Problem: What stands out on this surface of the target, and what does a binder have to work with there?

Solution: A phenylalanine stands out, a large greasy ring on a helix of the AP complex subunit sigma, the small subunit of a clathrin adaptor complex. The binder is a 94-residue helical miniprotein. Structures and binding effects alike come from a prediction model and its scoring of the interface; nothing here was measured.

Target sequence: MIKEILIFNNHGKPRLSKFYQPYSEDTQQEIIRETFHLVSKRDENVCNFLEGGLLIGGFDNKLIYRHYTTLYFVFCVDSSESELGILDLIQVFVETLDKCFENVCELDLIFHVDKVHSILAEIVMGGMVLETNMNEIVTQIDAQNKLEKSEV

Starting binder: MEEFYDELDRILEIRDELDEEELREELSRFLEMLREEIREAFRDRPREGRKWEEYFENFPQLDVDDQIDFLEEVLMRIERLEEERRERRRRRHQ

Here is the predicted structure of the unmutated complex.
Amino acid sequence: MIKEILIFNNHGKPRLSKFYQPYSEDTQQEIIRETFHLVSKRDENVCNFLEGGLLIGGFDNKLIYRHYTTLYFVFCVDSSESELGILDLIQVFVETLDKCFENVCELDLIFHVDKVHSILAEIVMGGMVLETNMNEIVTQIDAQNKLEKSEV
Amino acid sequence: MEEFYDELDRILEIRDELDEEELREELSRFLEMLREEIREAFRDRPREGRKWEEYFENFPQLDVDDQIDFLEEVLMRIERLEEERRERRRRRHQ
């Protein structure tokens, strides 16, 4: 199960936070701070996952992340999720964002965070992976975009 | 490109001497200098170019740190596009 998905800039400012657990706002902020502290200390050439790093959310939780020039994409998951599977999912998510935003950048997350959440919802629902095939994800996103234009 | 990095560096070196309104004016002036460079850099990528133009209209609404990040990010993107074009030209001549 995916517990939360976090996107940070290089300074630790959150650009997206999605929690699949019912945490208070104070707990969410503590998780956000602790997560960036843990992932930002790591050498970029070292392992892209951490076990037992968070004090909140249980002892079997893992942080799986990728760092792209200006953004950290971080998934906190339980032991039921494959580390390599989640690394591949992060890559699919970023490639999908790249396609939707014509080379995704931090500003896309600042100005269009609602669309980023909509894209994420095609991939992950309630902490469960819905789809991992990028062509199918893009098809669902395109269908949703056409429906929204028709309603306008 | 080097001249735009030098100008941004100049603004950032004097930022402690400026109040927030003065700094925003310098950053906005720098953005206006970039508009033609942006049109040229994205001439073969019109969708991406329009994305950046839309974000420029919202630039004044950003806080100052996000304005600086914005300017740095667009300069890095332009530089990467120019490098890609140089690499394509080298391959065609080989």

That phenylalanine is F111. Near it on the target lie greasy L107 and I110, acidic E102, E106 and D108, and, on another side, basic K13 and R15. In the starting model, the binder's helices 3 and 4 cover this patch. Each round below tests its mutations on the best design so far.

## Round 1: L12R

Problem: Is L to R at position 12 an upgrade over the best design so far for binding?

Solution: No, it's a predicted sideways move, and L12 stays. This binder residue sits on helix 1, with no steady contact to the target either before or after. Swapping a greasy side chain for a charged one probably matters little to the interface when neither reaches it.

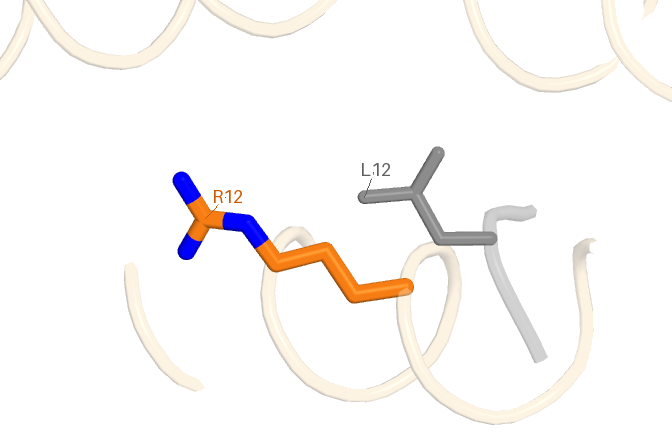
Close-up of L12R, with the old side chain in gray and the new one in orange; no target residue (blue) is close enough to be drawn. Throughout, dashed lines are the polar contacts of just the one model drawn; only those that persist from model to model count as bonds in the text.

## Round 2: D69Y

Problem: Would D to Y at position 69 be a step backward for this binder?

Solution: Yes, predicted binding worsens, and D69 stays. On helix 4, D69 sits near the target's E106, an unfavorable pairing of like charges. Y69 removes that clash but only grazes E106. Elsewhere, the binder's R47 loses its packing on E102, and K51 loses hydrogen bonds to the backbone of F101 and E102. Those losses may outweigh the relief in charge.

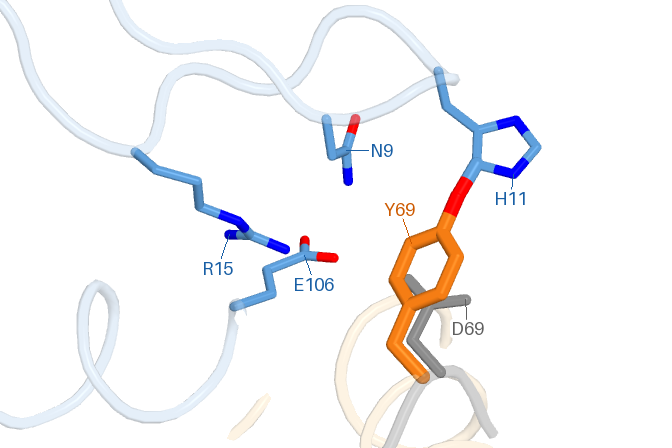
Close-up of D69Y with target residues N9, H11, R15 and E106.

## Round 3: E48R

Problem: I'm curious, and would appreciate your insight, about whether E to R at position 48 leaves the target bound more firmly than the best design so far does.

Solution: No, less firmly, by prediction, so E48 stays. On helix 3, E48 lightly touches the target's E102 and N103. An arginine should suit acidic E102 better, yet the model can't settle on a trustworthy placement for R48. The contacts don't explain why.

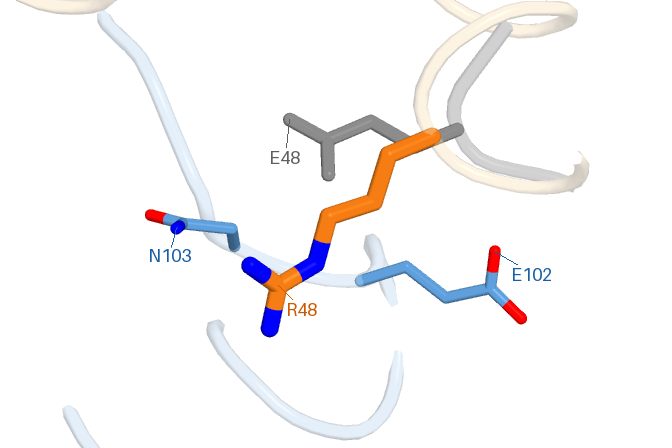
Close-up of E48R with target residues E102 and N103.

## Round 4: G49L, E73A and M76V

Problem: Is the combination of G to L at position 49, E to A at position 73 and M to V at position 76 an upgrade over the best design so far?

Solution: No, it's a predicted downgrade, and none of the three is kept. L49, like G49, has no steady contact. E73 packs against the target's C105 and E106 and hydrogen-bonds to the backbone of E106; A73 only brushes L107. M76 lightly touches T70, and V76 loses even that. Alanine is too small and nonpolar to replace E73's contacts, which may contribute, but the three mutations came together and the blame can't be assigned.

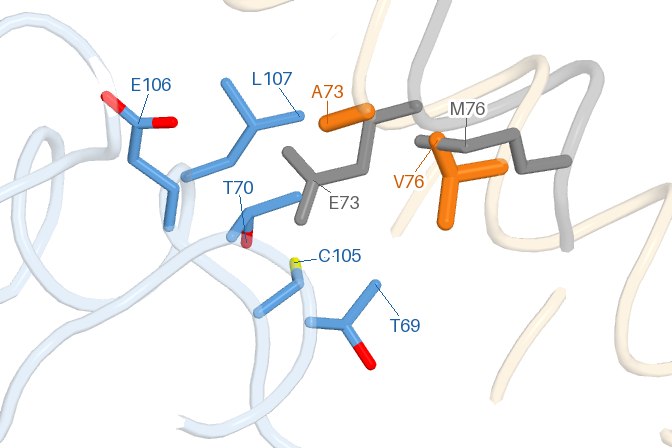
Close-up of E73A and M76V with target residues T69, T70, C105, E106 and L107.

## Round 5: R92G

Problem: Would R to G at position 92 be a step backward for this binder?

Solution: No, more like standing still, by prediction; R92 stays. It lies near the end of helix 4, and neither side chain has a steady target contact. Losing a positive charge probably costs little this far from the interface.

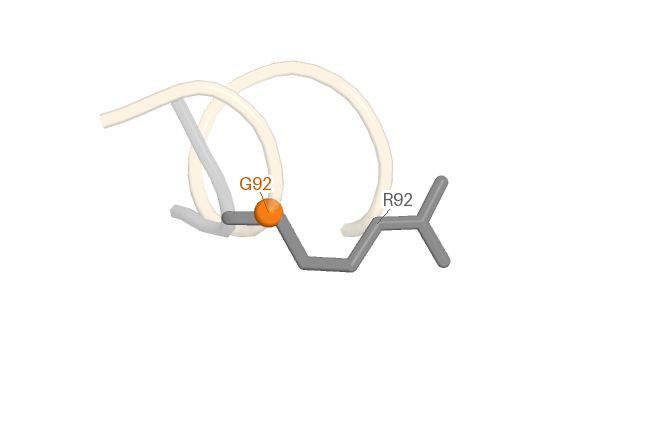
Close-up of R92G, the old binder laid onto the new pose; no target residue is close enough to be drawn.

## Round 6: K51M

Problem: I'm curious whether K to M at position 51 leaves the target bound more firmly than the best design so far does. What's your insight?

Solution: No, far less firmly, by prediction, and K51 stays. From helix 3, K51 forms a salt bridge with the target's D108 and hydrogen bonds to the backbone of F101, E102 and N103. M51 has no reliable placement in the model. Methionine is similar in length but uncharged, so it can't replace that salt bridge, which likely accounts for much of the loss.

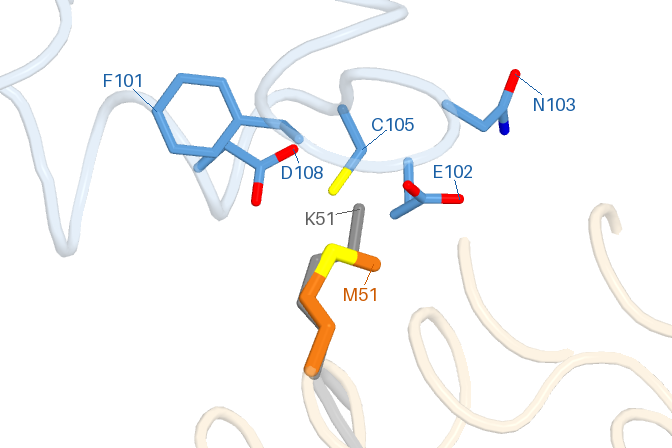
Close-up of K51M, the variant laid onto the earlier design's pose, with target residues F101, E102, N103, C105 and D108.

## Round 7: L12R, E48R and R77Q

Problem: Is the combination of L to R at position 12, E to R at position 48 and R to Q at position 77 an upgrade over the best design so far?

Solution: No, it's a predicted sideways move, and none of the three is carried forward. R12 now grazes the target's H11, R48 touches E102 and N103 as lightly as E48 did, and Q77, on helix 4, trades packing on N103 for a light touch on C105. Elsewhere, the binder's D69 gains a salt bridge with R15, while K51 loses some of its contacts, including packing on D108. These gains and losses may roughly cancel.

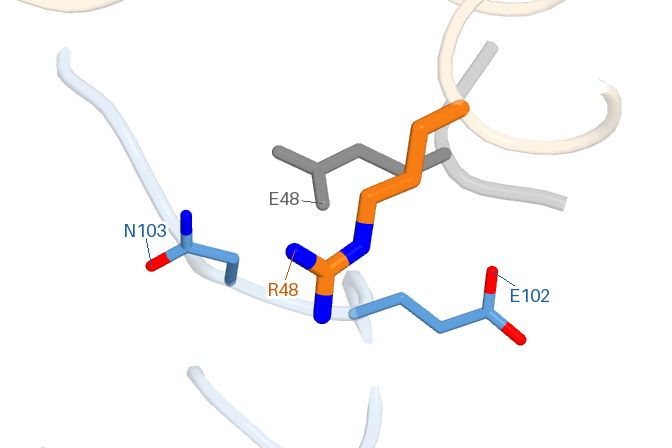
Close-up of E48R with target residues E102 and N103.

## Round 8: M33I

Problem: Would M to I at position 33 be a step backward for this binder?

Solution: No, predicted binding holds steady, and M33 stays. This helix 2 residue has no steady contact with the target, and neither does I33. One greasy side chain replaces another away from the interface, so little change is to be expected.

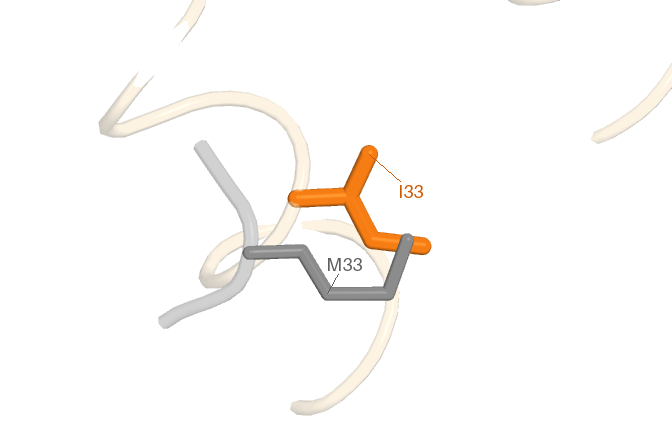
Close-up of M33I; no target residue is close enough to be drawn.

## Round 9: D63Y

Problem: I'm curious whether D to Y at position 63 leaves the target bound more firmly than the best design so far does. Any insight?

Solution: No, less firmly, by prediction, so D63 stays. This loop residue forms a salt bridge with the target's K13. Y63 has no steady contact, and a neutral ring can't restore the lost charge pairing. The binder's D69 does gain a salt bridge with R15, but apparently not enough to compensate.

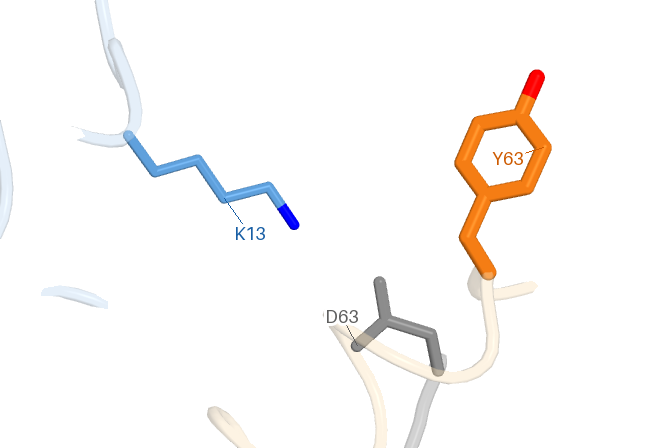
Close-up of D63Y with target residue K13.

## Round 10: E48R, N58R and R77Q

Problem: Is the combination of E to R at position 48, N to R at position 58 and R to Q at position 77 an upgrade over the best design so far?

Solution: Yes, it's a predicted upgrade, and all three mutations are carried forward. On helix 3, R58 keeps N58's packing on the target's F111 and adds a hydrogen bond to that residue's backbone. R48 packs on N103, while Q77 only grazes C105. Elsewhere, D69 pairs with R15 and F70 packs on F111, though K51 gives up some contacts. R58's longer, polar side chain may help, but no variant isolates it.

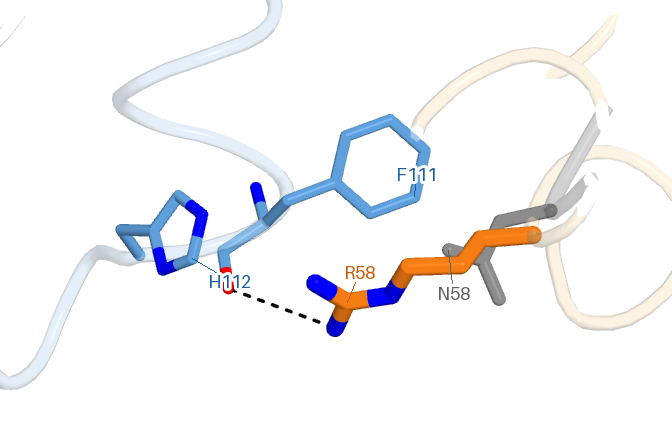
Close-up of N58R with target residues F111 and H112.

## Round 11: F70I

Problem: Would F to I at position 70 be a step backward for this binder?

Solution: Yes, predicted binding becomes far worse, and F70 stays. On helix 4, F70 packs against the target's L107 and F111. I70 keeps L107 and reaches E106 and I110, but loses F111. Isoleucine is greasy but has no aromatic ring, which may be what F111 misses.

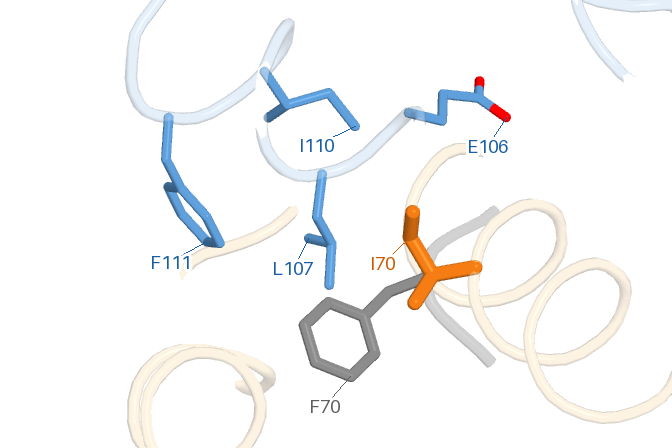
Close-up of F70I with target residues E106, L107, I110 and F111.

## Round 12: F70M

Problem: I'm curious whether F to M at position 70 leaves the target bound more firmly than the best design so far does. What would you say?

Solution: No, less firmly, by prediction, and F70 stays. M70 still packs on the target's L107 but no longer on F111, and the binder's E73 loses its packing on L107. Methionine is flexible and greasy, but again there is no ring to set against F111.

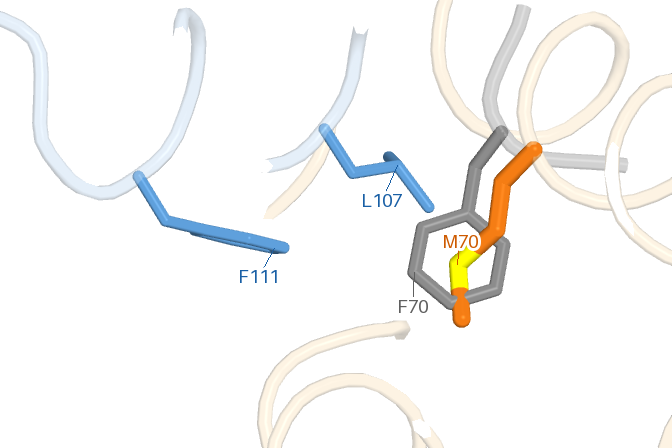
Close-up of F70M with target residues L107 and F111.

## Round 13: F70Y

Problem: Is F to Y at position 70 an upgrade over the best design so far?

Solution: No, it's a large predicted downgrade, and F70 stays. Y70 keeps an aromatic ring and its packing on the target's L107, yet loses F111. New contacts from the binder's W52 to C105 and D66 to I110 don't rescue it. A ring alone seems insufficient; tyrosine's added polar hydroxyl may suit this greasy spot poorly.

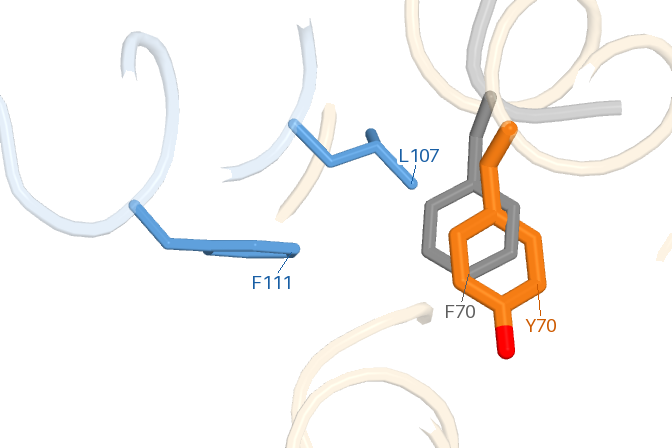
Close-up of F70Y with target residues L107 and F111.

## Round 14: D63N

Problem: Would D to N at position 63 be a step backward for this binder?

Solution: No, more like standing still, by prediction; D63 stays. In the current best design, D63 only grazes the target's K13, and N63 does the same. Removing the negative charge probably costs little when the contact is already so slight.

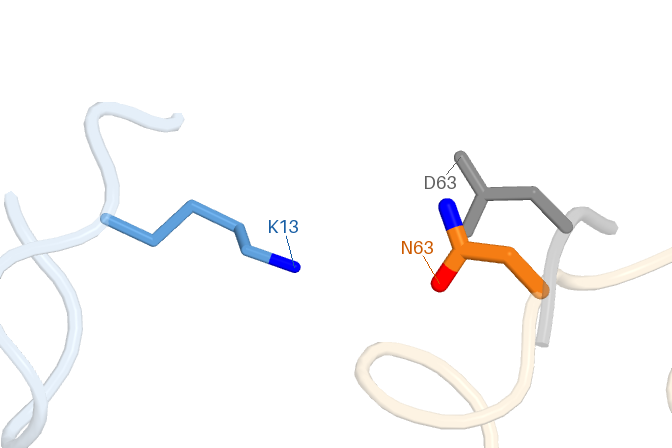
Close-up of D63N with target residue K13.

## Round 15: D66E

Problem: I'm curious whether D to E at position 66 leaves the target bound more firmly than the best design so far does. Can you shed light on it?

Solution: No, far less firmly, by prediction, so D66 stays. On helix 4, D66 forms salt bridges with the target's K13 and R15. E66 carries the same charge but only grazes both, along with I110, and the binder's F70 loses its packing on F111. The extra length of glutamate seems to fit poorly here.

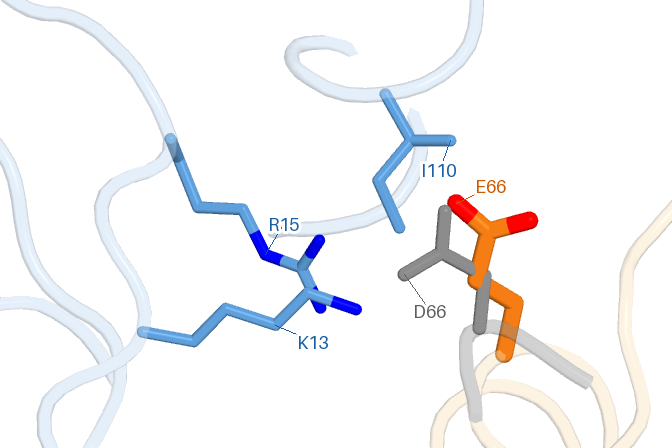
Close-up of D66E with target residues K13, R15 and I110.

## Round 16: M76V

Problem: Is M to V at position 76 an upgrade over the best design so far?

Solution: Yes, it's a predicted upgrade, and V76 is carried forward. Both side chains pack on the target's T70 from helix 4. The binder's W52 also gains packing on C105. Valine's smaller bulk may sit more comfortably beside T70, but the contacts only partly explain the gain.

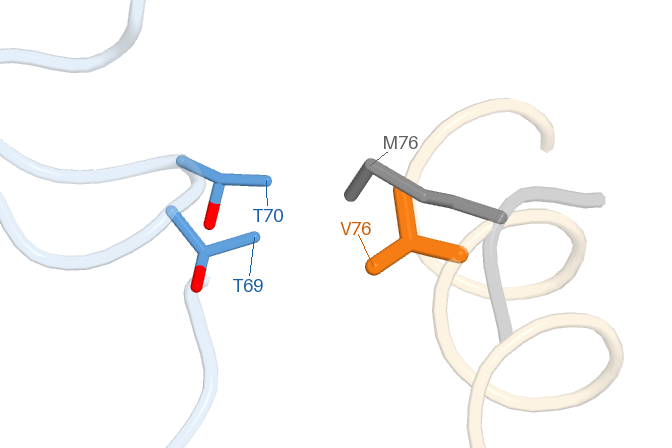
Close-up of M76V with target residues T69 and T70.

## Round 17: W52H

Problem: Would W to H at position 52 be a step backward for this binder?

Solution: No, a step forward, by prediction, and H52 is carried forward. On helix 3, W52 packs on the target's C105 and L107, whereas H52 only grazes them. Meanwhile, the binder's E73 gains a hydrogen bond to the backbone of E106. The smaller histidine may ease crowding, though the contacts leave much of the gain unexplained.

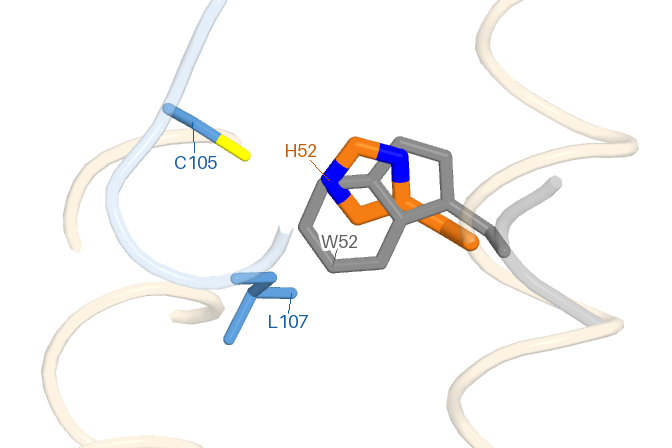
Close-up of W52H with target residues C105 and L107.

## The final design

Problem: Which design ends up best, and how far has it come?

Solution: The design from round 17 is the overall best, with E48R, N58R, R77Q, M76V and W52H. It is predicted to bind far better than the start, with a confidently modelled interface.

Final binder: MEEFYDELDRILEIRDELDEEELREELSRFLEMLREEIREAFRDRPRRGRKHEEYFERFPQLDVDDQIDFLEEVLVQIERLEEERRERRRRRHQ

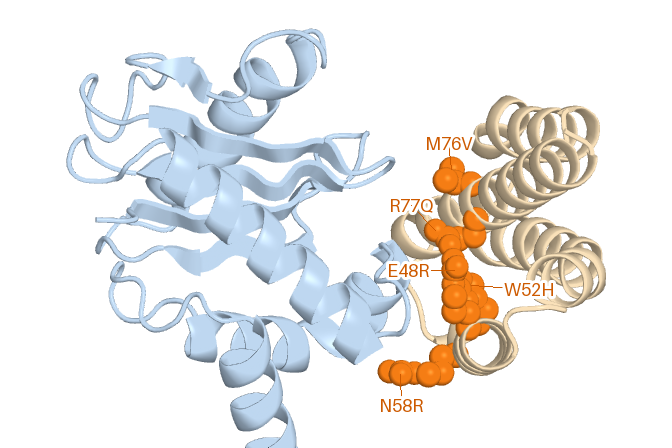
The whole final complex, target in pale blue and binder in pale orange, with the side chains that differ from the start shown as orange spheres.

## What this target wants

Problem: What should a binder bring to this site?

Solution: The predictions favor a phenylalanine at position 70, set against the target's L107 and F111; isoleucine, methionine and tyrosine all lose F111 and score worse. They favor a positive charge at 51 to meet D108, and a short acid at 66 to pair with K13 and R15, since even glutamate falls well short. D69 is better left acidic than made tyrosine: in the final model it pairs with R15, despite sitting near E106.

At 63, tyrosine is disfavored, but asparagine does as well as aspartate once the touch on K13 is slight. Valine at 76 and histidine at 52 are favored in the later design, so more bulk beside T70, C105 and L107 isn't automatically better. Arginine at 58 looks promising against F111, but it arrived with R48 and Q77, and R48 alone did worse in the starting design. E73 looks worth keeping for its contacts with E106, though its loss was only tested in company. Changes at 12, 33 and 92, away from the interface, made little predicted difference on their own.